# Nanobody mutations against the galactanase GanB

The target is arabinogalactan endo-beta-1,4-galactanase (ganB) from Cellvibrio japonicus.

Target sequence: NTGVADNTPFYVGADLSYVNEMESCGATYRDQGKKVDPFQLFADKGADLVRVRLWHNATWTKYSDLKDVSKTLKRAKNAGMKTLLDFHYSDTWTDPEKQFIPKAWAHITDTKELAKALYDYTTDTLASLDQQQLLPNLVQVGNETNIEILQAEDTLVHGIPNWQRNATLLNSGVNAVRDYSKKTGKPIQVVLHIAQPENALWWFKQAKENGVIDYDVIGLSYYPQWSEYSLPQLPDAIAELQNTYHKPVMIVETAYPWTLHNFDQAGNVLGEKAVQPEFPASPRGQLTYLLTLTQLVKSAGGMGVIYWEPAWVSTRCRTLWGKGSHWENASFFDATRKNNALPAFLFFKADYQASAQAE

Starting nanobody sequence, numbered sequentially along the chain: EVQLVESGGGLVQPGGSLTLSCAASGFTVDHMWLAWYRQAPGKKRELVAGIYSGGKTYYMDSVKGRFTISRDNAKNSVYLQMNSLRAEDTAVYYCAKENHSRYGYDTFQHWGQGTLVTVSS

Computed backbone of the complex, before any changes:
């Protein structure tokens, strides 16, 4: 066999960062009308990887800190799923335009000193999880790091990144993971994560030119609404990244609405503009989107697909954004039927074909 | 500070042409997602044209073939070339830096103050 290229595992997973909070807010999850543990449900339906975000010290919430993340990792491990730990390296969400330095590090202006704080934090976090038998299989060094990681609040640089600084910080996080893995003999894969394929094509070129090369996986957010690559065009971007950098691509975030109806007072992020002509905003359309995307990723030689927050359901809790969920119409649970499982769960067990291209 | 300043609006006859400019400061237009919107009196603001970070462009149906969006990295500017203007193109035109966050209330766009285009005989 020529099989050198095709022995990379293929993941079908879910980001389940909100489950503990939603349950504390009174959410229940059902399948076929019966209450279920959502982690066990995802595993039973065929999910094999749970992604979870970690914030440094977000004082405005009790969640996504190490205690909450440890609970999520334990629930995932007990259900038999592998785990991906997503360091945000911030006290709040990070995204393509927002990468705020944690408050605890706000006084650090020297890049080498900041790199040490990042290294130590990453190492200490991994050690703490390892002590609990919760060491993740994969680690993201940053989340949607399209610009620079660890930017000072209120002094964001929206222009050209300072790549000497950015590379030093990124490599510090990568080295922390590598050093821990080598010291303990426990393998951990490193993911670098960029939102949208077109941005990744630019970013990874800059990263390589500045010495950020020691990672295992190119992680992408892919939301068709926000990408210049349509779903049929996505394989072209995946192929270019994989051929140029010799790293598998994994879609670490995607989602699709199963309805355009809003079930609470919180406006939904994925509205009419998110809808693609081929996939109506319906339970079948959500499933068909996921089946199509995942098949395209597999055919292109990619490493997997992770759905973002399929369990972020509407509750009566007030969060930073107000009462409710901005994502209930993109979850895998039907708000009109007491959060009963939607057909989208079938995407985890579908039979996806590797590339059929003949020579 | 992110700032966008539109210019080039004015009065033009039907069938005429205008070039709108958007000068950006506080960020570079290179590899950014930028768009032009317009708002006619009494109507909602609507997308006219956009250019993704990778350079692919898109247009609303009524302006396809007549309008062209472009950017000039050296001048840190975005342009909207408007040809074959019609009365229904009359509006205040806004340049925008797109920023769509899935985190809800953290989402914001940066807008200019707009430039008025009037198409009238």
């Amino acid at each position: 066999n020529t099989g050198v290229a095709d022995n990379t595992p293929f993941y079908v997973g879910a980001d389940l960062s909100y489950v503990n909070e939603m349950e504390s807010c009174g959410a229940t999850y059902r399948d076929q009308g019966k209450k279920v543990d959502p982690f066990q449900l995802f595993a039973d339906k065929g999910a094999d990887l749970v992604r979870v975000r970690l914030w440094h010290n977000a004082t405005w919430t009790k969640y996504s800190d190490l205690k909450d993340v440890s609970k999520t990792l334990k629930r995932a491990k007990n259900a038999g799923m592998k785990t991906l730990l997503d360091f945000h390296y911030s006290d709040t969400w990070t995204d393509p335009e927002k990468q705020f330095i944690p408050k605890a590090w706000a006084h650090i202006t020297d890049t080498k000193e900041l790199a040490k704080a990042l290294y130590d934090y990453t190492t200490d976090t991994l050690a703490s999880l390892d002590q609990q038998q919760l060491l993740p299989n994969l680690v993201q060094v940053g989340n949607e790091t399209n610009i620079e990681i660890l930017q000072a609040e209120d002094t964001l640089v929206h222009g050209i990144p300072n790549w000497q600084r950015n590379a030093t910080l990124l490599n510090s996080g990568v080295n922390a993971v590598r050093d821990y893995s080598k010291k303990t003999g426990k393998p951990i894969q490193v993911v670098l994560h960029i939102a949208q394929p077109e941005n990744a094509l630019w970013w990874f070129k800059q990263a390589k030119e500045n010495g950020v090369i020691d990672y295992d996986v190119i992680g992408l957010s892919y939301y068709p609404q926000w990408s210049e690559y349509s779903l049929p065009q996505l394989p072209d971007a995946i192929a270019e990244l994989q051929n140029t950098y010799h790293k598998p691509v994994m879609i670490v975030e995607t989602a699709y609405p199963w309805t355009l109806h809003n079930f609470d007072q919180a406006g939904n992020v994925l509205g009419e503009k998110a809808v693609q002509p081929e996939f109506p905003a319906s339970p079948r359309g959500q499933l068909t989107y996921l089946l199509t995307l995942t098949q395209l990723v597999k055919s292109a030689g990619g490493m997997g697909v992770i759905y973002w927050e399929p369990a972020w359901v509407s509750t009566r809790c007030r969060t930073l954004w107000g009462k409710g969920s901005h994502w209930e119409n993109a979850s895998f649970f039907d708000a009109t039927r007491k959060n009963n499982a939607l057909p989208a769960f079938l995407f985890f067990k579908a039979d996806y074909q590797a590339s059929a291209q003949a020579e | 500070e992110v700032q966008l300043v539109e210019s080039g609006g004015g009065l033009v006859q039907p069938g005429g042409s205008l070039t709108l400019s958007c000068a950006a400061s506080g960020f570079t237009v290179d590899h950014m997602w930028l768009a032009w919107y317009r708002q006619a009196p009494g109507k909602k603001r609507e997308l006219v044209a956009g250019i993704y970070s990778g350079g692919k462009t898109y247009y609303m149906d009524s302006v396809k073939g007549r309008f062209t969006i472009s950017r000039d990295n050296a001048k840190n500017s975005v342009y909207l070339q408007m040809n074959s203007l019609r009365a229904e193109d009359t509006a205040v035109y806004y340049c925008a830096k797109e920023n769509h966050s899935r985190y809800g209330y953290d989402t914001f766009q940066h807008w200019g103050q707009g430039t008025l285009v009037t198409v009238s005989s």

All structures here are models, and the binding effects estimated from them have not been tested in the laboratory.

## 1. How does the starting nanobody respond to F27V/T28S/K97H?

Prediction: Binding is reduced, so the start is kept. The mutations shrink two CDR1 side chains and replace a CDR3 lysine with a mostly neutral histidine. Neither design has a reliable placement on the target, so contacts cannot explain the difference.

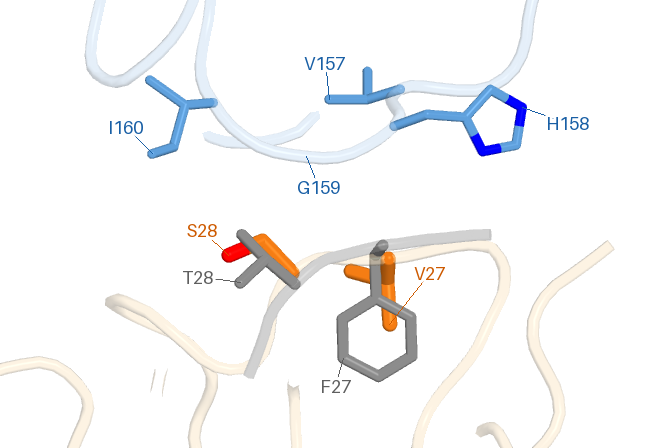
F27V/T28S is shown with target V157, H158, G159 and I160, with old side chains gray, new ones orange and target residues blue. In every panel, a dashed line is a polar contact in that particular model; the discussion ignores those that don't recur across predictions.

## 2. What does H31L/R102V/Y103V do?

Prediction: This is a predicted loss against the start, which stays. Aliphatic side chains replace a CDR1 histidine and a charge and an aromatic ring in CDR3. With both binding modes uncertain, no single mutation can be blamed.

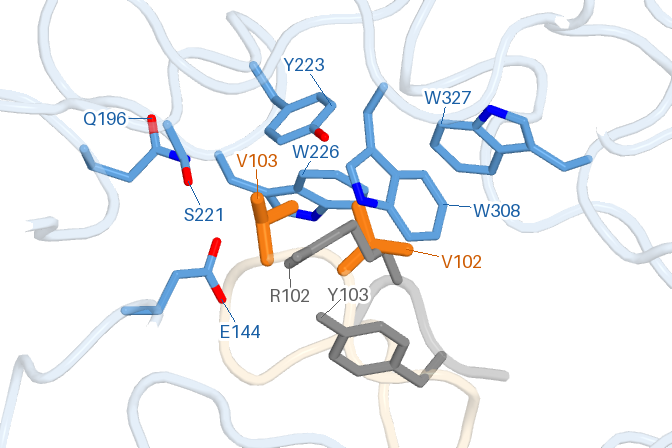
R102V/Y103V is shown with target residues including E144, Y223, W226 and W308.

## 3. How does H31W/K97Y/R102I compare?

Prediction: Predicted binding is reduced, and the start remains the best design so far. The candidate enlarges a CDR1 ring and removes two positive charges from CDR3, but still offers no dependable contacts to interpret.

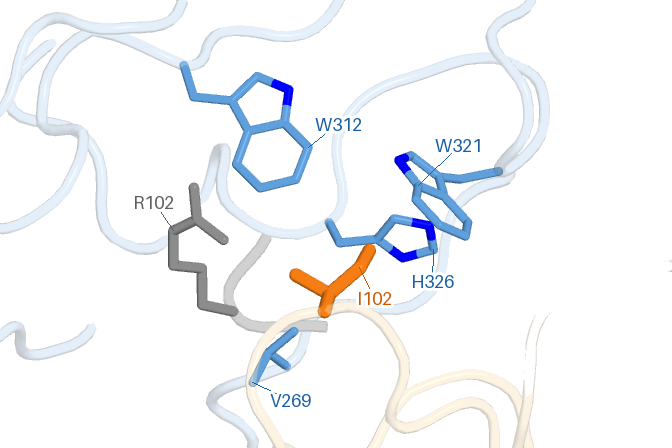
R102I is shown with target V269, W312, W321 and H326, with the old binder overlaid on the new pose.

## 4. What happens with K97R/H100Y/F108Y?

Prediction: Binding is improved, and all three CDR3 mutations carry forward. The previously uncertain complex now has a well-defined arrangement. Binder Y100 rests against target P96, Q196, N199 and W226 and hydrogen bonds to E198. Binder R97 only grazes target E97, and binder Y108 makes no consistent contact.

Tyrosine's ring and hydroxyl plausibly suit the mixed aromatic and polar surroundings of position 100, although this candidate does not isolate that mutation.

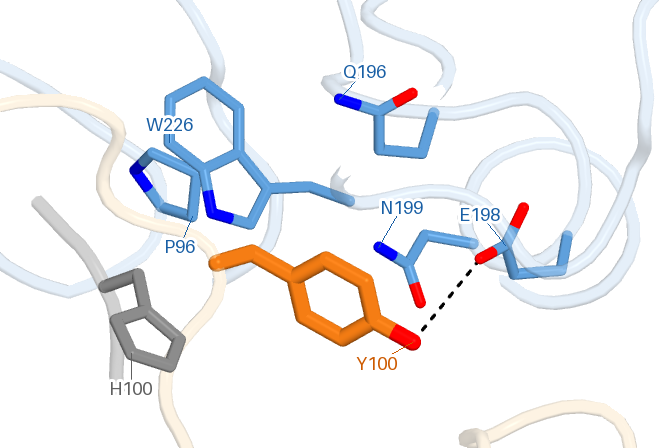
H100Y is shown with target P96, Q196, E198, N199 and W226, with the old binder overlaid on the new pose.

## 5. What is the effect of W33Y?

Prediction: The mutation brings a predicted loss, so W33 stays. This CDR1 tryptophan lies against target W226, whereas the tyrosine variant cannot be placed reliably. The larger indole may cover the target's aromatic surface better.

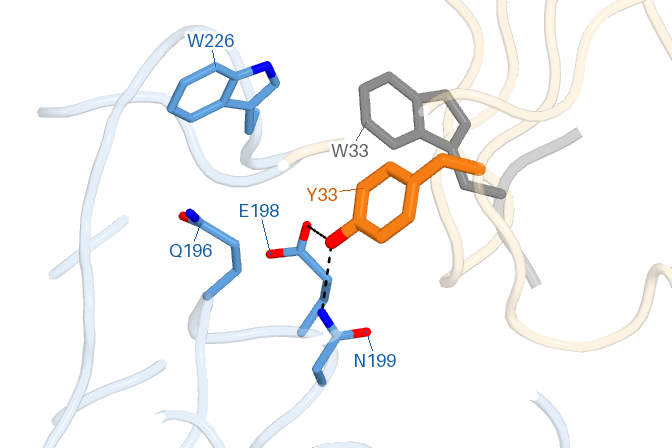
W33Y is shown with target Q196, E198, N199 and W226.

## 6. How does H31Y/R97K/Y100H fare?

Prediction: Predicted binding is greatly reduced, and the candidate is dropped. It alters binder H31, which sits against target W202, and reverses two retained mutations, giving up Y100 with its packing and hydrogen bond. The binding mode becomes uncertain again. Losing Y100 is a plausible cause, but the other two changes may contribute.

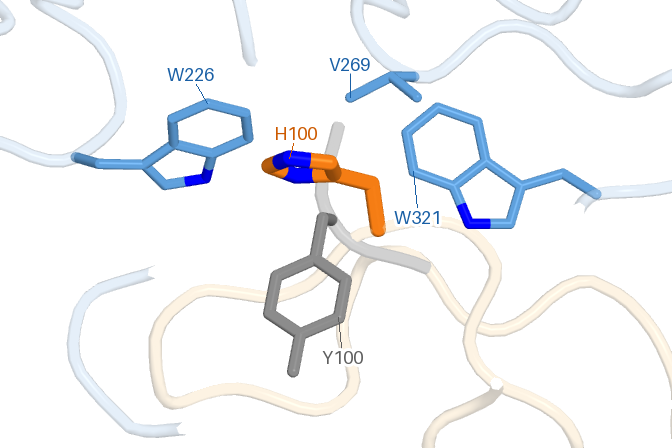
Y100H is shown with target W226, V269 and W321, with the old binder overlaid on the new pose.

## 7. What follows from G55A?

Prediction: A large predicted loss follows, so G55 is retained. This CDR2 glycine only brushes target E228, yet adding a methyl group leaves the complex poorly defined. So slight a contact does not explain the result; the loop may need a backbone shape that glycine adopts more easily.

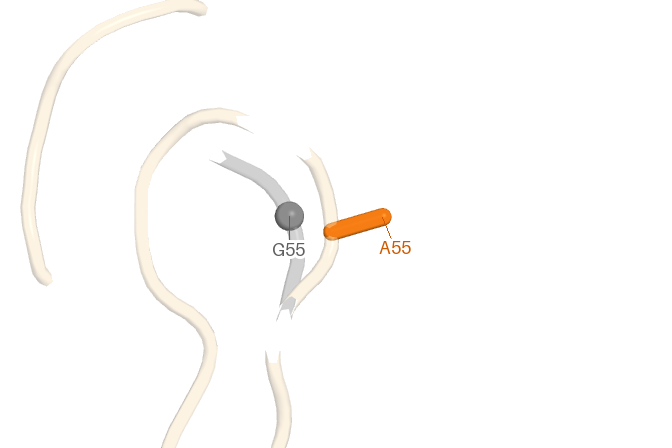
G55A is shown with the old binder overlaid on the new pose and no target residue near enough to draw.

## 8. What does N99T change?

Prediction: Binding is greatly improved in the model, making this the best design so far. Binder N99 in CDR3 already lies against target E97, and threonine keeps that contact while adding a hydrogen bond. Binder S101 and Y108 now meet E97 as well. The branched side chain may steady the loop while presenting its hydroxyl to the carboxylate.

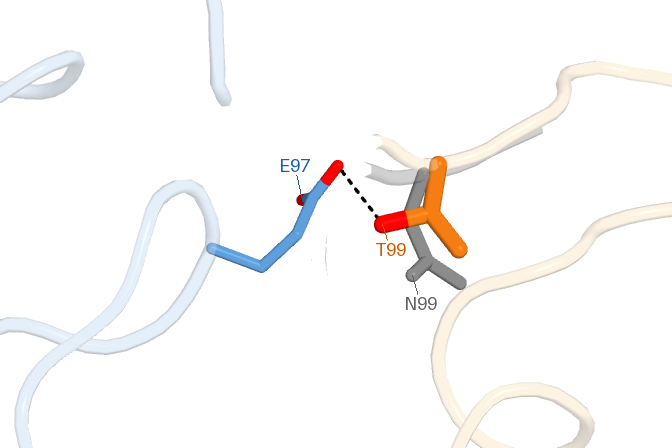
N99T is shown with target E97.

## 9. How does the design respond to Y103R?

Prediction: The predicted loss is large, and Y103 stays. This CDR3 tyrosine nestles against target V269, W308 and W321. Arginine instead meets target W93 and forms a salt bridge with D95, close to the like charge of K98.

The nanobody shifts, gaining contacts with target H158 and I160, while binder W33, Y52 and K56 lose theirs with target W226, S227 and Q233, respectively. The new interactions apparently cannot repay those given up.

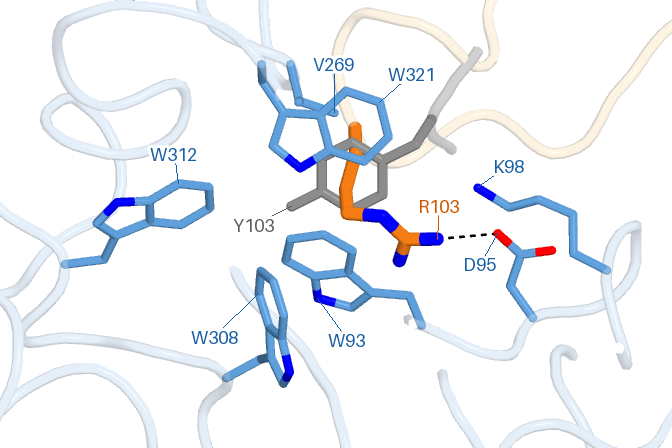
Y103R is shown with target residues including W93, D95, K98, V269, W308 and W321.

## 10. What about Y103V?

Prediction: Predicted binding is sharply reduced, so tyrosine is again kept. Of its former target partners, valine reaches only W321. The nanobody moves, and binder Y100 trades target Q196 and E198 for A195 and a hydrogen bond to E144. Together, the two substitutions suggest that position 103 needs a broad aromatic surface, which neither a long charged chain nor a small hydrophobic one supplies.

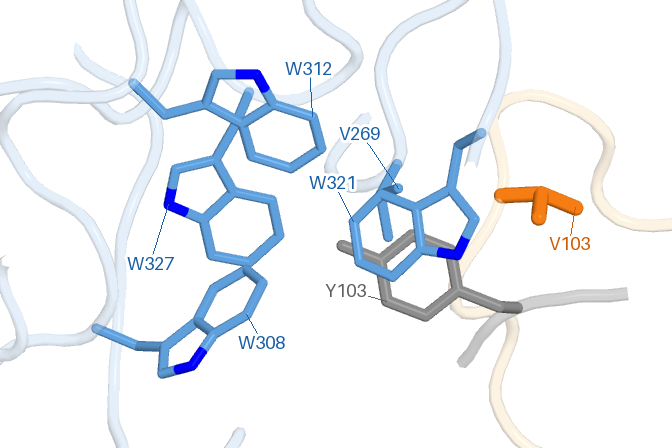
Y103V is shown with target V269, W308, W312, W321 and W327.

## 11. What happens with M32N?

Prediction: A large predicted loss rules out this candidate. Binder M32 in CDR1 has only a glancing contact with target H158, and with the shorter, polar asparagine the nanobody has no trustworthy placement. The contacts do not account for an effect this large.

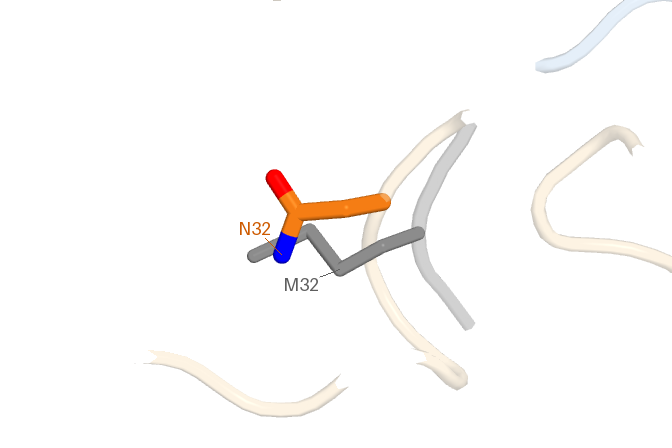
M32N is shown with the old binder overlaid on the new pose and no target residue within drawing range.

## 12. How does K56M affect binding?

Prediction: Modeled binding is strongly reduced, and K56 remains. This CDR2 lysine lies along target E228 and hydrogen bonds to its backbone and to Q233. Methionine is nearly as long but cannot donate those bonds, which may be why the complex becomes uncertain.

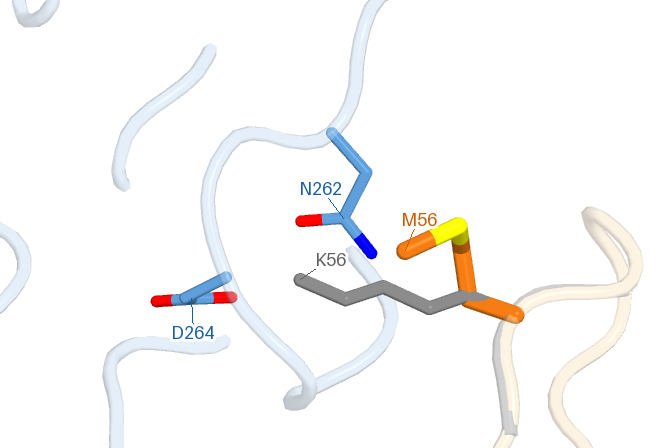
K56M is shown with target N262 and D264, with the old binder overlaid on the new pose.

## 13. What is the effect of M32Q?

Prediction: There is a slight predicted gain, and Q32 carries forward. Methionine skims target H158, while glutamine lightly touches both H158 and G159. Asparagine has the same amide and fares much worse, so keeping roughly methionine's length may matter more than polarity.

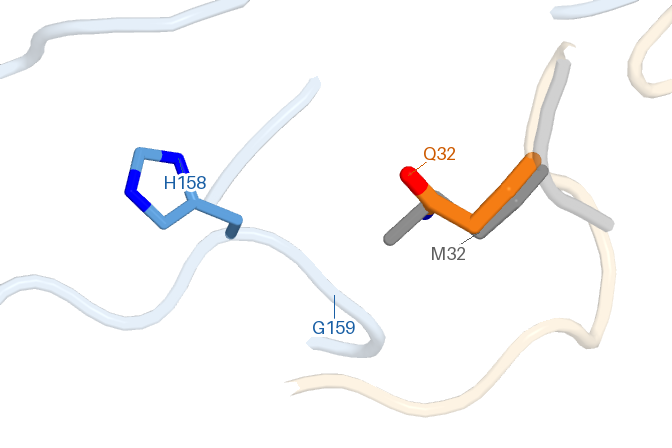
M32Q is shown with target H158 and G159.

## 14. How does G54K compare?

Prediction: Predicted binding is greatly reduced, so G54 stays. The backbone of this CDR2 glycine hydrogen bonds to target E228, and the lysine variant has no clear binding mode. Although a positive charge might seem suited to that glutamate, a side chain here may crowd or distort the turn.

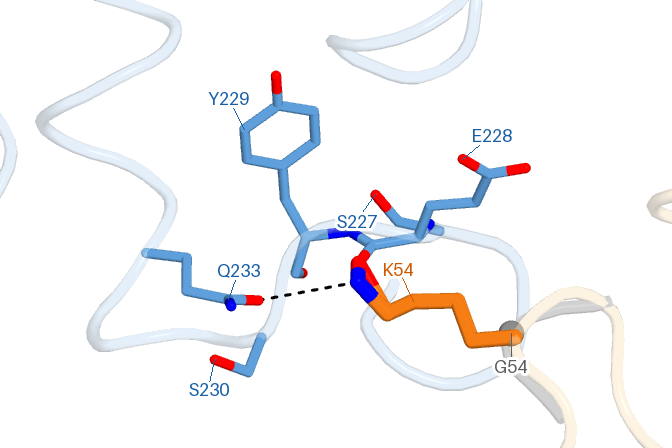
G54K is shown with target S227, E228, Y229, S230 and Q233, with the old binder overlaid on the new pose.

## Which design ranks highest, and what does the target favor?

Candidate 13 is the overall best. It carries M32Q/K97R/N99T/H100Y/F108Y, with a confidently modeled interface and a large predicted gain over the start.

Final sequence: EVQLVESGGGLVQPGGSLTLSCAASGFTVDHQWLAWYRQAPGKKRELVAGIYSGGKTYYMDSVKGRFTISRDNAKNSVYLQMNSLRAEDTAVYYCARETYSRYGYDTYQHWGQGTLVTVSS

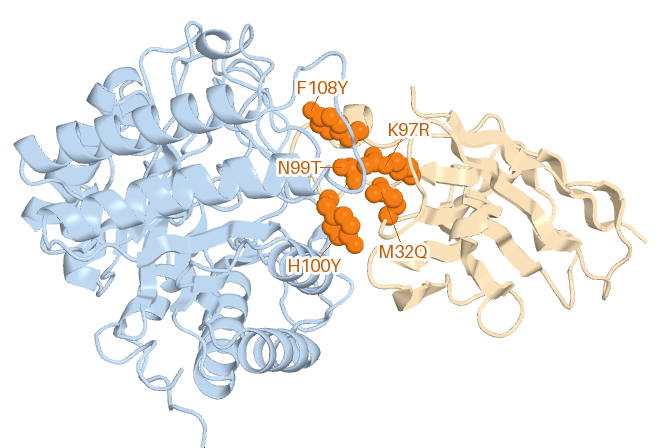
The final complex is shown with the target pale blue, the binder pale orange and side chains that differ from the start as orange spheres.

The predictions favor aromatic binder residues against the target's tryptophans. In the final model, H31 meets target W202, W33 meets W226, and Y103 lies against V269, W312 and W321. Binder Y100 combines contact with target W226 and a hydrogen bond to E198.

Acidic target residues are matched by hydrogen bond donors and positive charges. Binder T99 hydrogen bonds to target E97, R97 forms a salt bridge with it, and S101 hydrogen bonds to target D95. Binder R102 forms salt bridges with target E144 and E253, and K56 bonds to the target's E228 backbone and Q233. Of these, only T99 and K56 are supported by single mutations.

The predictions also favor glycine at binder positions 54 and 55 and a side chain of glutamine's length at 32. They weigh against shrinking W33, removing the amine at 56, or replacing the ring at 103 with a small or positively charged side chain.